User: What is the target?

Expert: It is an HPt domain-containing protein from a Chitinophagaceae bacterium, possibly just one domain of it.

User: Here are the starting sequences.

Target: MSYNFNPRIDRDFIISMYEEDYPYIAEVFSTTYNQLEPELQLLKQTYFKNDLEATRRLVHKLKPAYGFVGLKEIEALCQDFENRCQTATTTSDLSASFHALMPALEEGCDIIKQEIEKLTAYKP

Nanobody binder: QVQLQESGGGLVQAGGSLRLSCAASGRTLDTYDMGWFRQAPGKEREFVAAISRSGNRTKYVDSVKGRFTISRDNSKNTVYLEMNSLKPEDTAVYYCGASWLHVLFAGKAEYYTYWGQGTQVTVSS

This is the structural model for those sequences.
């Protein structure tokens, strides 16, 4: 029986990075989730305080964390948001982009959390 | 905000041994993957070894497998590189690095956020 990742997760990347070491993959997902959760709350606060540069820096930090758990679509949304920060003068210039990004980041955390449960239950 | 300090380098004859230490201050290392890199004059910084934050996974560049051992003691906030059967080609400045990302298999310096100043290892023939 093979393990089935959530279809949003790039299985080929996960296997290329971590092989089939499912206990380690579970550790990666668990520690990533615990690190991401407070950062998302800080990102909301920072954006709504109109701090454009701090908002950009937080998204830059979050980007590779999503990539290393195989959530490449979300990593790409982070990159797109960062690119838009370069031409913005205030956070209001980013309103549509941020309101698309934030639910995706939160959904990504939910996906990671559910995957931890599946990985913990997996018996090869 | 993590400050890393390497020690234990020096001059040693080929076939000899050295033990490098990397002590951290500012924050505990228990949430960081750790790595050792080395840089010979005129060369890029080269991956040597990495250890996962729990200490239960390690990775080595092929040229040092069986000769070098990476370990960590999170209670002392320190990472070690035990180097045995040293060769002249091991001569370099050795750097320890820390990353909050899971970089164990990535082997790339760009994923490490914090670095020490380095310690010189010189292996004479």
């Amino acid at each position: 029986m093979s393990y089935n990742f959530n279809p949003r997760i790039d299985r080929d990347f996960i296997i290329s990075m971590y092989e089939e070491d499912y206990p380690y993959i579970a550790e990666v997902f668990s520690t990533t989730y615990n690190q991401l959760e407070p950062e998302l709350q800080l990102l909301k606060q920072t954006y709504f305080k109109n701090d454009l540069e701090a908002t950009r820096r937080l998204v830059h930090k979050l980007k590779p964390a999503y990539g290393f758990v195989g959530l490449k679509e979300i990593e790409a949304l982070c990159q797109d948001f960062e690119n838009r920060c370069q031409t913005a003068t205030t956070t209001s210039d980013l309103s549509a982009s941020f309101h698309a990004l934030m639910p995706a980041l939160e959904e990504g955390c939910d996906i990671i959390k559910q995957e931890i449960e599946k990985l913990t239950a997996y018996k090869p | 905000q993590v400050q890393l300090q390497e020690s234990g380098g020096g001059l040693v004859q080929a076939g000899g041994s050295l033990r490098l230490s990397c002590a951290a201050s500012g924050r505990t290392l228990d949430t960081y993957d750790m790595g050792w890199f080395r840089q010979a004059p005129g060369k890029e910084r080269e991956f040597v070894a990495a250890i996962s934050r729990s200490g239960n996974r390690t990775k080595y560049v092929d040229s040092v497998k069986g000769r070098f051992t990476i370990s960590r003691d999170n209670s002392k906030n320190t990472v070690y590189l035990e180097m045995n059967s040293l060769k002249p080609e091991d001569t370099a400045v050795y750097y320890c690095g820390a990353s909050w990302l899971h970089v164990l298999f990535a082997g790339k310096a760009e994923y490490y956020t914090y670095w020490g100043q380095g310690t010189q290892v010189t292996v004479s023939s």

Where is the site?

Expert: It is mostly helical, running from the target's Met17, Tyr18, Tyr24, Glu27, Val28, Thr31 and Gln35 to Lys61, Pro64, Ala65 and Phe68, with Asp21 in a loop. Numbering is sequential along each chain, without an antibody scheme. All structures and binding effects here are computed, not measured.

User: The first round pairs R53G with Y111H. The binder's Arg53, in CDR2, grazes the target's Glu27 and Gln35, and its Tyr111, in CDR3, rests on the target's Phe68. Is binding tighter, looser or the same?

Expert: Much looser, by prediction, with no reliable pose. Glycine may make CDR2 too flexible, but either substitution could be responsible.

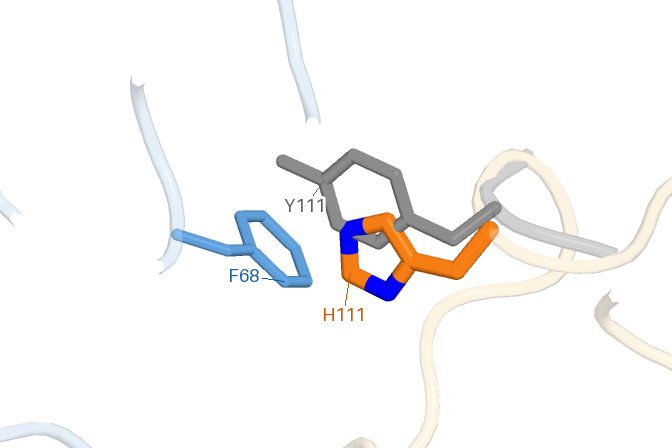
Y111H, overlaid on the earlier pose, beside the target's Phe68, with the old side chain gray, the new one orange and target residues blue. Only one of the repeated predictions is pictured each time, with dashes for its possible hydrogen bonds; only those that persist from model to model count as bonds in the text.

User: Would T31I with R53L make the starting binder better or worse? Its own Thr31, in CDR1, has no lasting target contact, and Arg53 has only those light ones.

Expert: Far worse, the prediction says, and its placement is uncertain. Both rounds remove Arg53, so its charge may matter near the target's acidic Glu27, though neither isolates it.

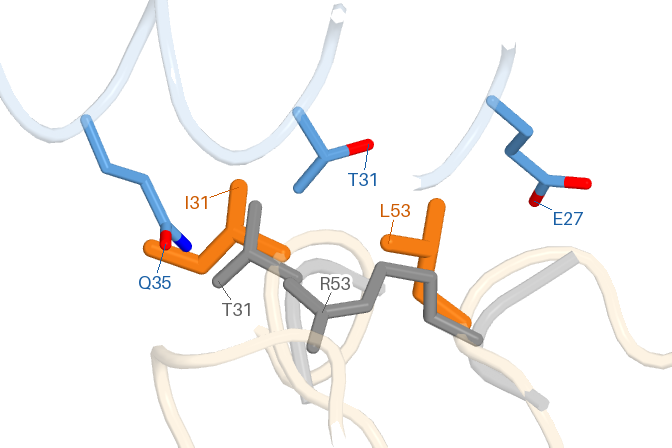
R53L and T31I with the target's Glu27, Thr31 and Gln35.

User: How do S52I and L101V affect the bound state? The binder's Ser52, in CDR2, brushes the target's Tyr24, while Leu101, in CDR3, lies against the target's Pro64 and Ala65.

Expert: It is predicted to be destabilised, with no dependable pose. Valine may fall short of that nonpolar patch, or isoleucine may crowd CDR2.

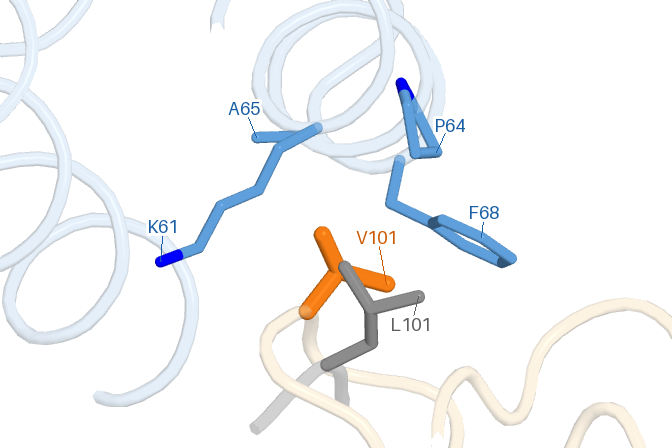
L101V with the target's Lys61, Pro64, Ala65 and Phe68.

User: What is the verdict on A106S with Y111D? In CDR3, Ala106 just reaches the target's Met17, and Tyr111 meets its Phe68.

Expert: Tighter predicted binding, making this the best design so far. Ser106 and Asp111 both touch the target's Phe68. Position 111 apparently needs no aromatic ring, but the credit cannot be divided.

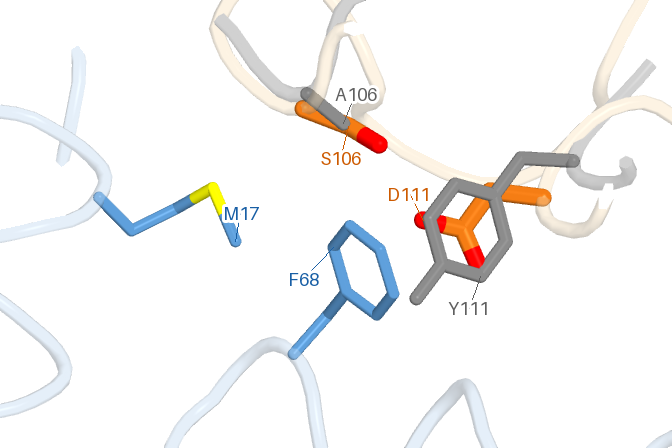
A106S and Y111D with the target's Met17 and Phe68.

User: Would adding D33P and R57N help or hurt? The binder's Asp33, in CDR1, skims the target's Tyr24. Its Arg57, in CDR2, lies against that ring and forms a salt bridge with the target's Asp21.

Expert: They are predicted to hurt badly, leaving no trustworthy pose. Neutral asparagine cannot keep the salt bridge, and proline may distort the backbone.

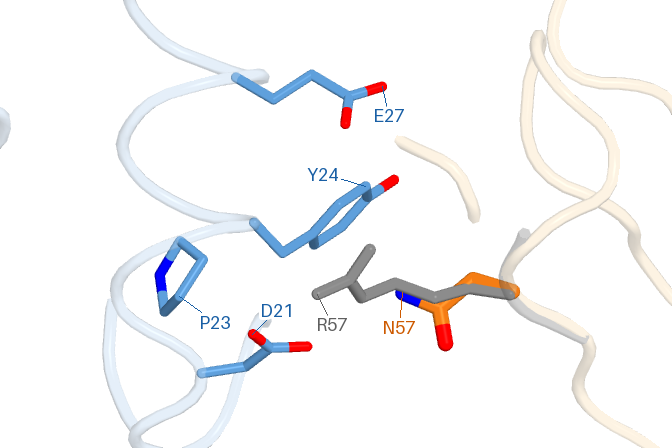
R57N, overlaid on the earlier pose, with the target's Asp21, Tyr24 and Glu27.

User: What do N56D, H102N and S106V do to the complex? Asn56, in CDR2, has no steady contact. His102, in CDR3, touches the target's Val28 and Thr31, hydrogen bonding to the latter, and Ser106 touches its Phe68.

Expert: The modelled complex is greatly destabilised, and the pose is unresolved. Asparagine may cover too little of the helix, or valine may crowd position 106.

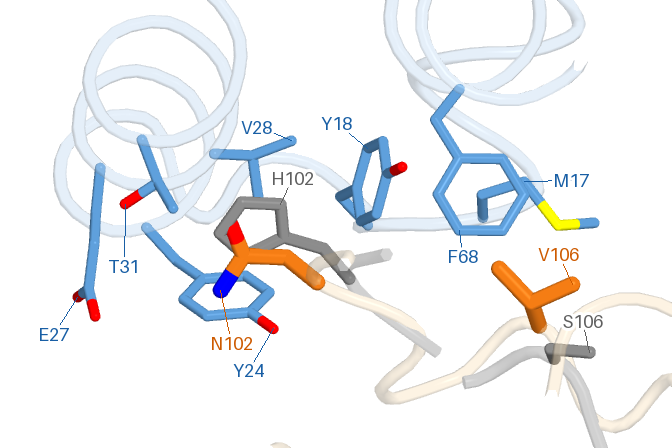
H102N and S106V with the target's Met17, Tyr24, Val28, Thr31 and Phe68.

User: Does W100H alone tighten or loosen binding? Trp100, in CDR3, spans the target's Gln35, Lys61 and Ala65.

Expert: It loosens predicted binding. His100 only grazes the target's Gln35 and Lys61, and the binder's Leu101 loses its contact with the target's Ala65. The larger tryptophan ring probably both covers this surface and steadies its neighbour.

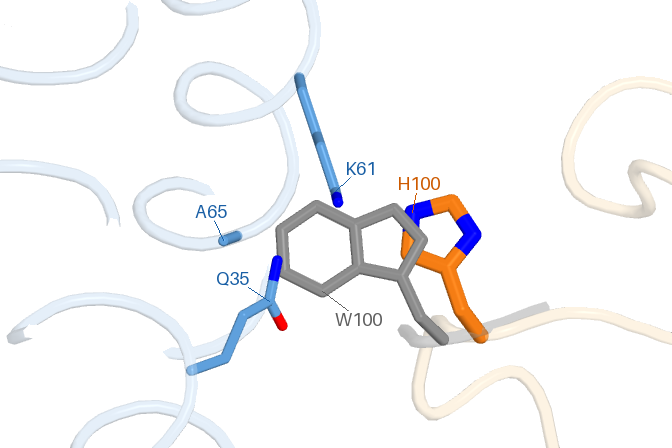
W100H with the target's Gln35, Lys61 and Ala65.

User: Is the binder better or worse with L101P and L104G? Leu101 sits against the target's Pro64, Ala65 and Phe68, and Leu104, also in CDR3, against its Tyr24.

Expert: Much worse in the model, which finds no convincing pose. Both substitutions remove nonpolar bulk and alter backbone freedom, so CDR3 may lose its shape.

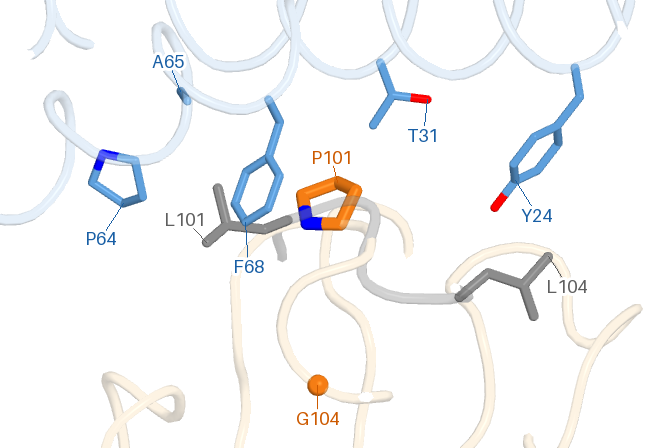
L101P and L104G with the target's Tyr24, Pro64, Ala65 and Phe68.

User: How does the bound state respond to S54Y with L104H? Ser54, in CDR2, lightly touches the target's Glu27, and Leu104 leans on its Tyr24.

Expert: It is strongly destabilised, as computed, with no clear placement. Tyrosine might crowd CDR2, or polar histidine might suit the leucine's position poorly.

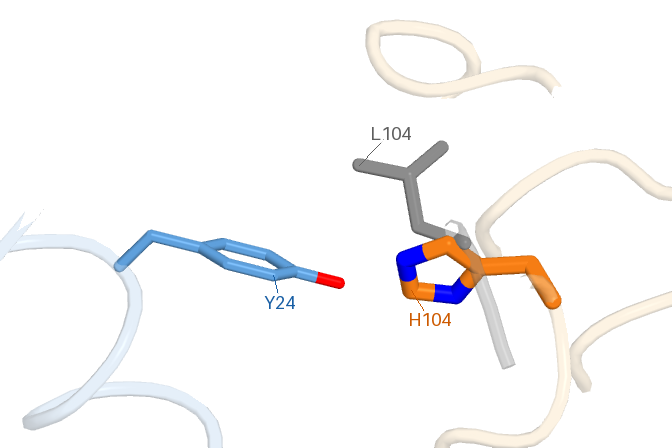
L104H with the target's Tyr24.

User: Tighter or looser with R57W, L104V and D111E? The binder's Arg57 pairs with the target's Asp21, Arg57 and Leu104 both touch its Tyr24, and Asp111 touches its Phe68.

Expert: Far looser, according to the prediction, and no pose is dependable. Losing the positive charge at 57 is again a plausible cause, though the other substitutions may contribute.

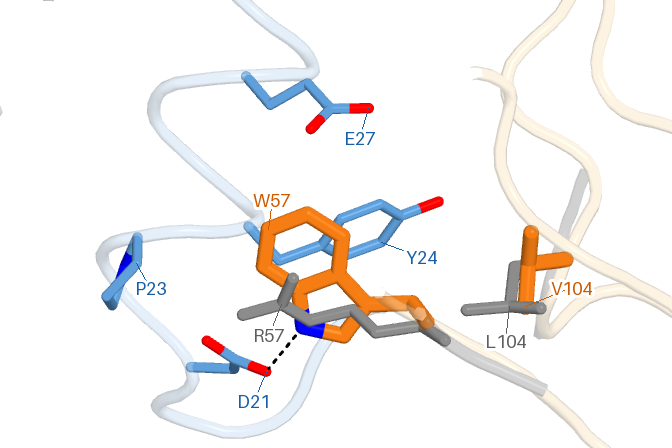
R57W and L104V with the target's Asp21, Tyr24 and Glu27.

User: Would H102Y with F105V improve the binder or worsen it? His102 contacts the target's Val28 and Thr31, with a hydrogen bond to the threonine. Phe105, in CDR3, nestles among the target's Met17, Tyr18 and Tyr24.

Expert: A large worsening is predicted, without a reliable pose. Tyrosine's hydroxyl may not fit against the helix, or branched valine may disturb the loop.

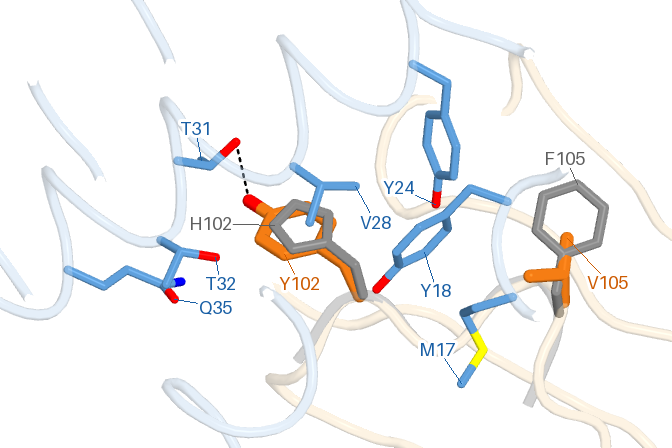
H102Y and F105V with the target's Met17, Tyr18, Tyr24, Val28 and Thr31.

User: What about the bound state with F105N alone, replacing that same ring beside the target's Met17, Tyr18 and Tyr24?

Expert: It is predicted to be stabilised, and this becomes the best design so far. Asn105 touches the target's Met17 and hydrogen bonds to its backbone, while the binder's Ser106 gains contact with Met17 too. That hydrogen bond, which neither phenylalanine's nor valine's side chain can make, seems to outweigh the lost aromatic packing.

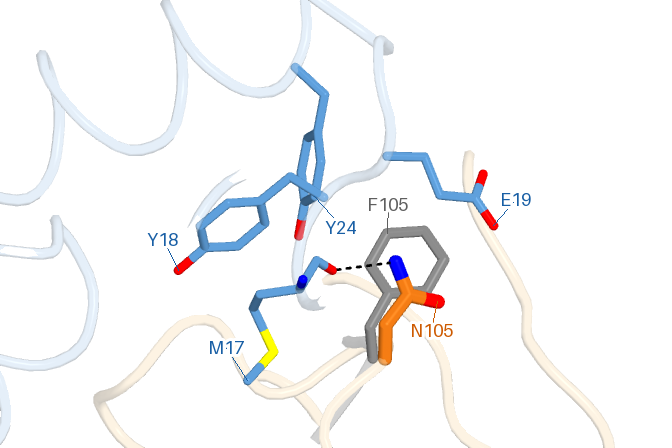
F105N with the target's Met17, Tyr18 and Tyr24.

User: What is the verdict on L101S with V103I? The binder's Leu101 covers the target's Pro64, Ala65 and Phe68, and its CDR3 neighbour Val103 also meets Phe68.

Expert: Much looser predicted binding, with the pose in doubt. Small, polar serine probably leaves that nonpolar patch uncovered. Every replacement of Leu101 so far fares poorly, but always alongside another substitution.

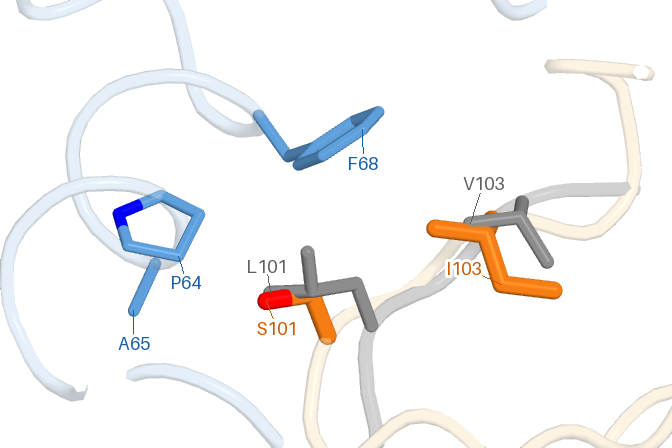
L101S and V103I with the target's Pro64, Ala65 and Phe68.

User: Would R57K with L104V be better or worse? Arg57 now forms salt bridges with the target's Asp21 and Glu27, and both Arg57 and Leu104 touch its Tyr24.

Expert: Better, by prediction, so this is the best design so far. Lys57 keeps the target's Asp21 and Tyr24 but drops Glu27, while Val104 has no steady contact. These contacts don't explain the gain. They do suggest that valine is tolerable, pointing to R57W or D111E in the earlier round containing L104V.

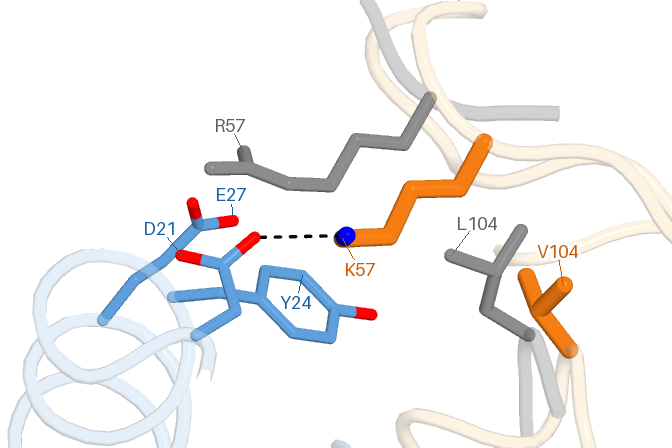
R57K and L104V with the target's Asp21, Tyr24 and Glu27.

User: How does S106Y affect the complex? The binder's Ser106 currently rests against the target's Met17.

Expert: The computed complex is greatly destabilised. Yet Tyr106 touches the target's Met17 and Phe68, and the binder's His102 regains its hydrogen bond to the target's Thr31. The added contacts don't account for the result; perhaps a bulky residue strains the loop, which would also fit the round with S106V.

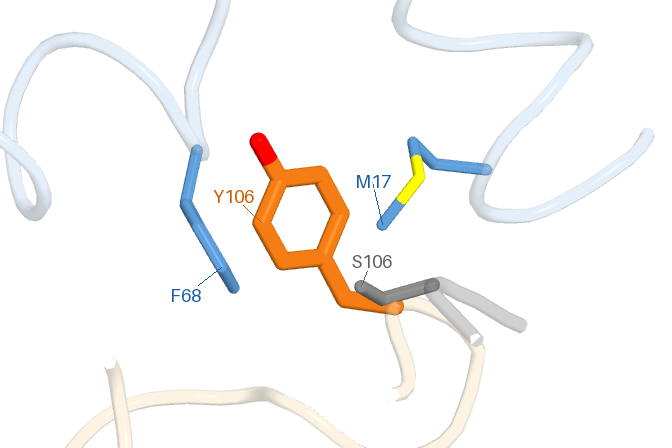
S106Y with the target's Met17 and Phe68.

User: Do S54R, N56D and H102F tighten or loosen binding? The binder's Ser54 and Asn56 have no steady contacts at this stage, and His102 touches the target's Tyr24, Val28 and Thr31.

Expert: They tighten predicted binding, and all are kept. Arg54 forms a salt bridge with the target's Glu27, Phe102 lies across its Tyr24, Glu27, Val28 and Thr31, and Asp56 makes no steady contact. The charge pair and a nonpolar ring lacking tyrosine's hydroxyl may both help, but neither is isolated.

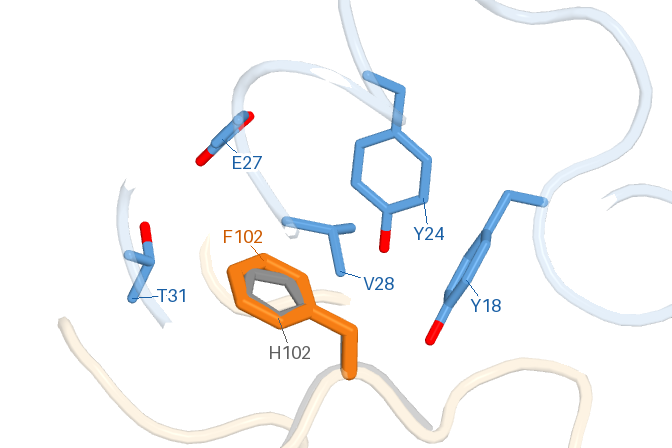
H102F with the target's Tyr24, Glu27, Val28 and Thr31.

User: Which design is best overall?

Expert: That one, carrying S54R, N56D, R57K, H102F, L104V, F105N, A106S and Y111D. It is predicted to bind far better than the start, with a confidently modelled interface.

Its sequence is: QVQLQESGGGLVQAGGSLRLSCAASGRTLDTYDMGWFRQAPGKEREFVAAISRRGDKTKYVDSVKGRFTISRDNSKNTVYLEMNSLKPEDTAVYYCGASWLFVVNSGKAEDYTYWGQGTQVTVSS

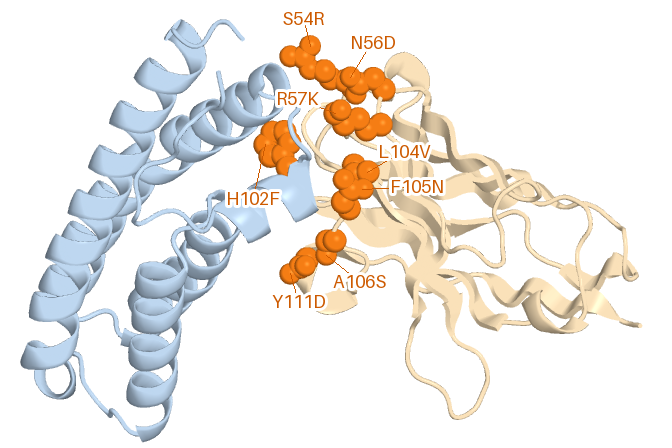
The whole final complex, with the target pale blue, the binder pale orange and side chains that differ from the start as orange spheres.

User: So what does this target want from a binder?

Expert: The predictions favor a largely nonpolar CDR3 core: tryptophan at 100 over the target's Gln35, Lys61 and Ala65, leucine at 101 on its Pro64, Ala65 and Phe68, phenylalanine at 102 along the helix bearing Val28, and valine at 103 against Phe68. Beside that core, they favor asparagine at 105 to hydrogen bond with the target's Met17 backbone, a small residue at 106, and aspartate at 111 next to Phe68. In CDR2, they favor positive side chains at 54 and 57, facing the target's Glu27 and Asp21.

The clearest things to avoid, each tested alone, are shrinking the binder's Trp100 to histidine and putting bulky tyrosine at 106. Replacing its Arg53 or Leu101, or removing the charge at 57, also looks unfavorable, though that evidence comes only from combined substitutions.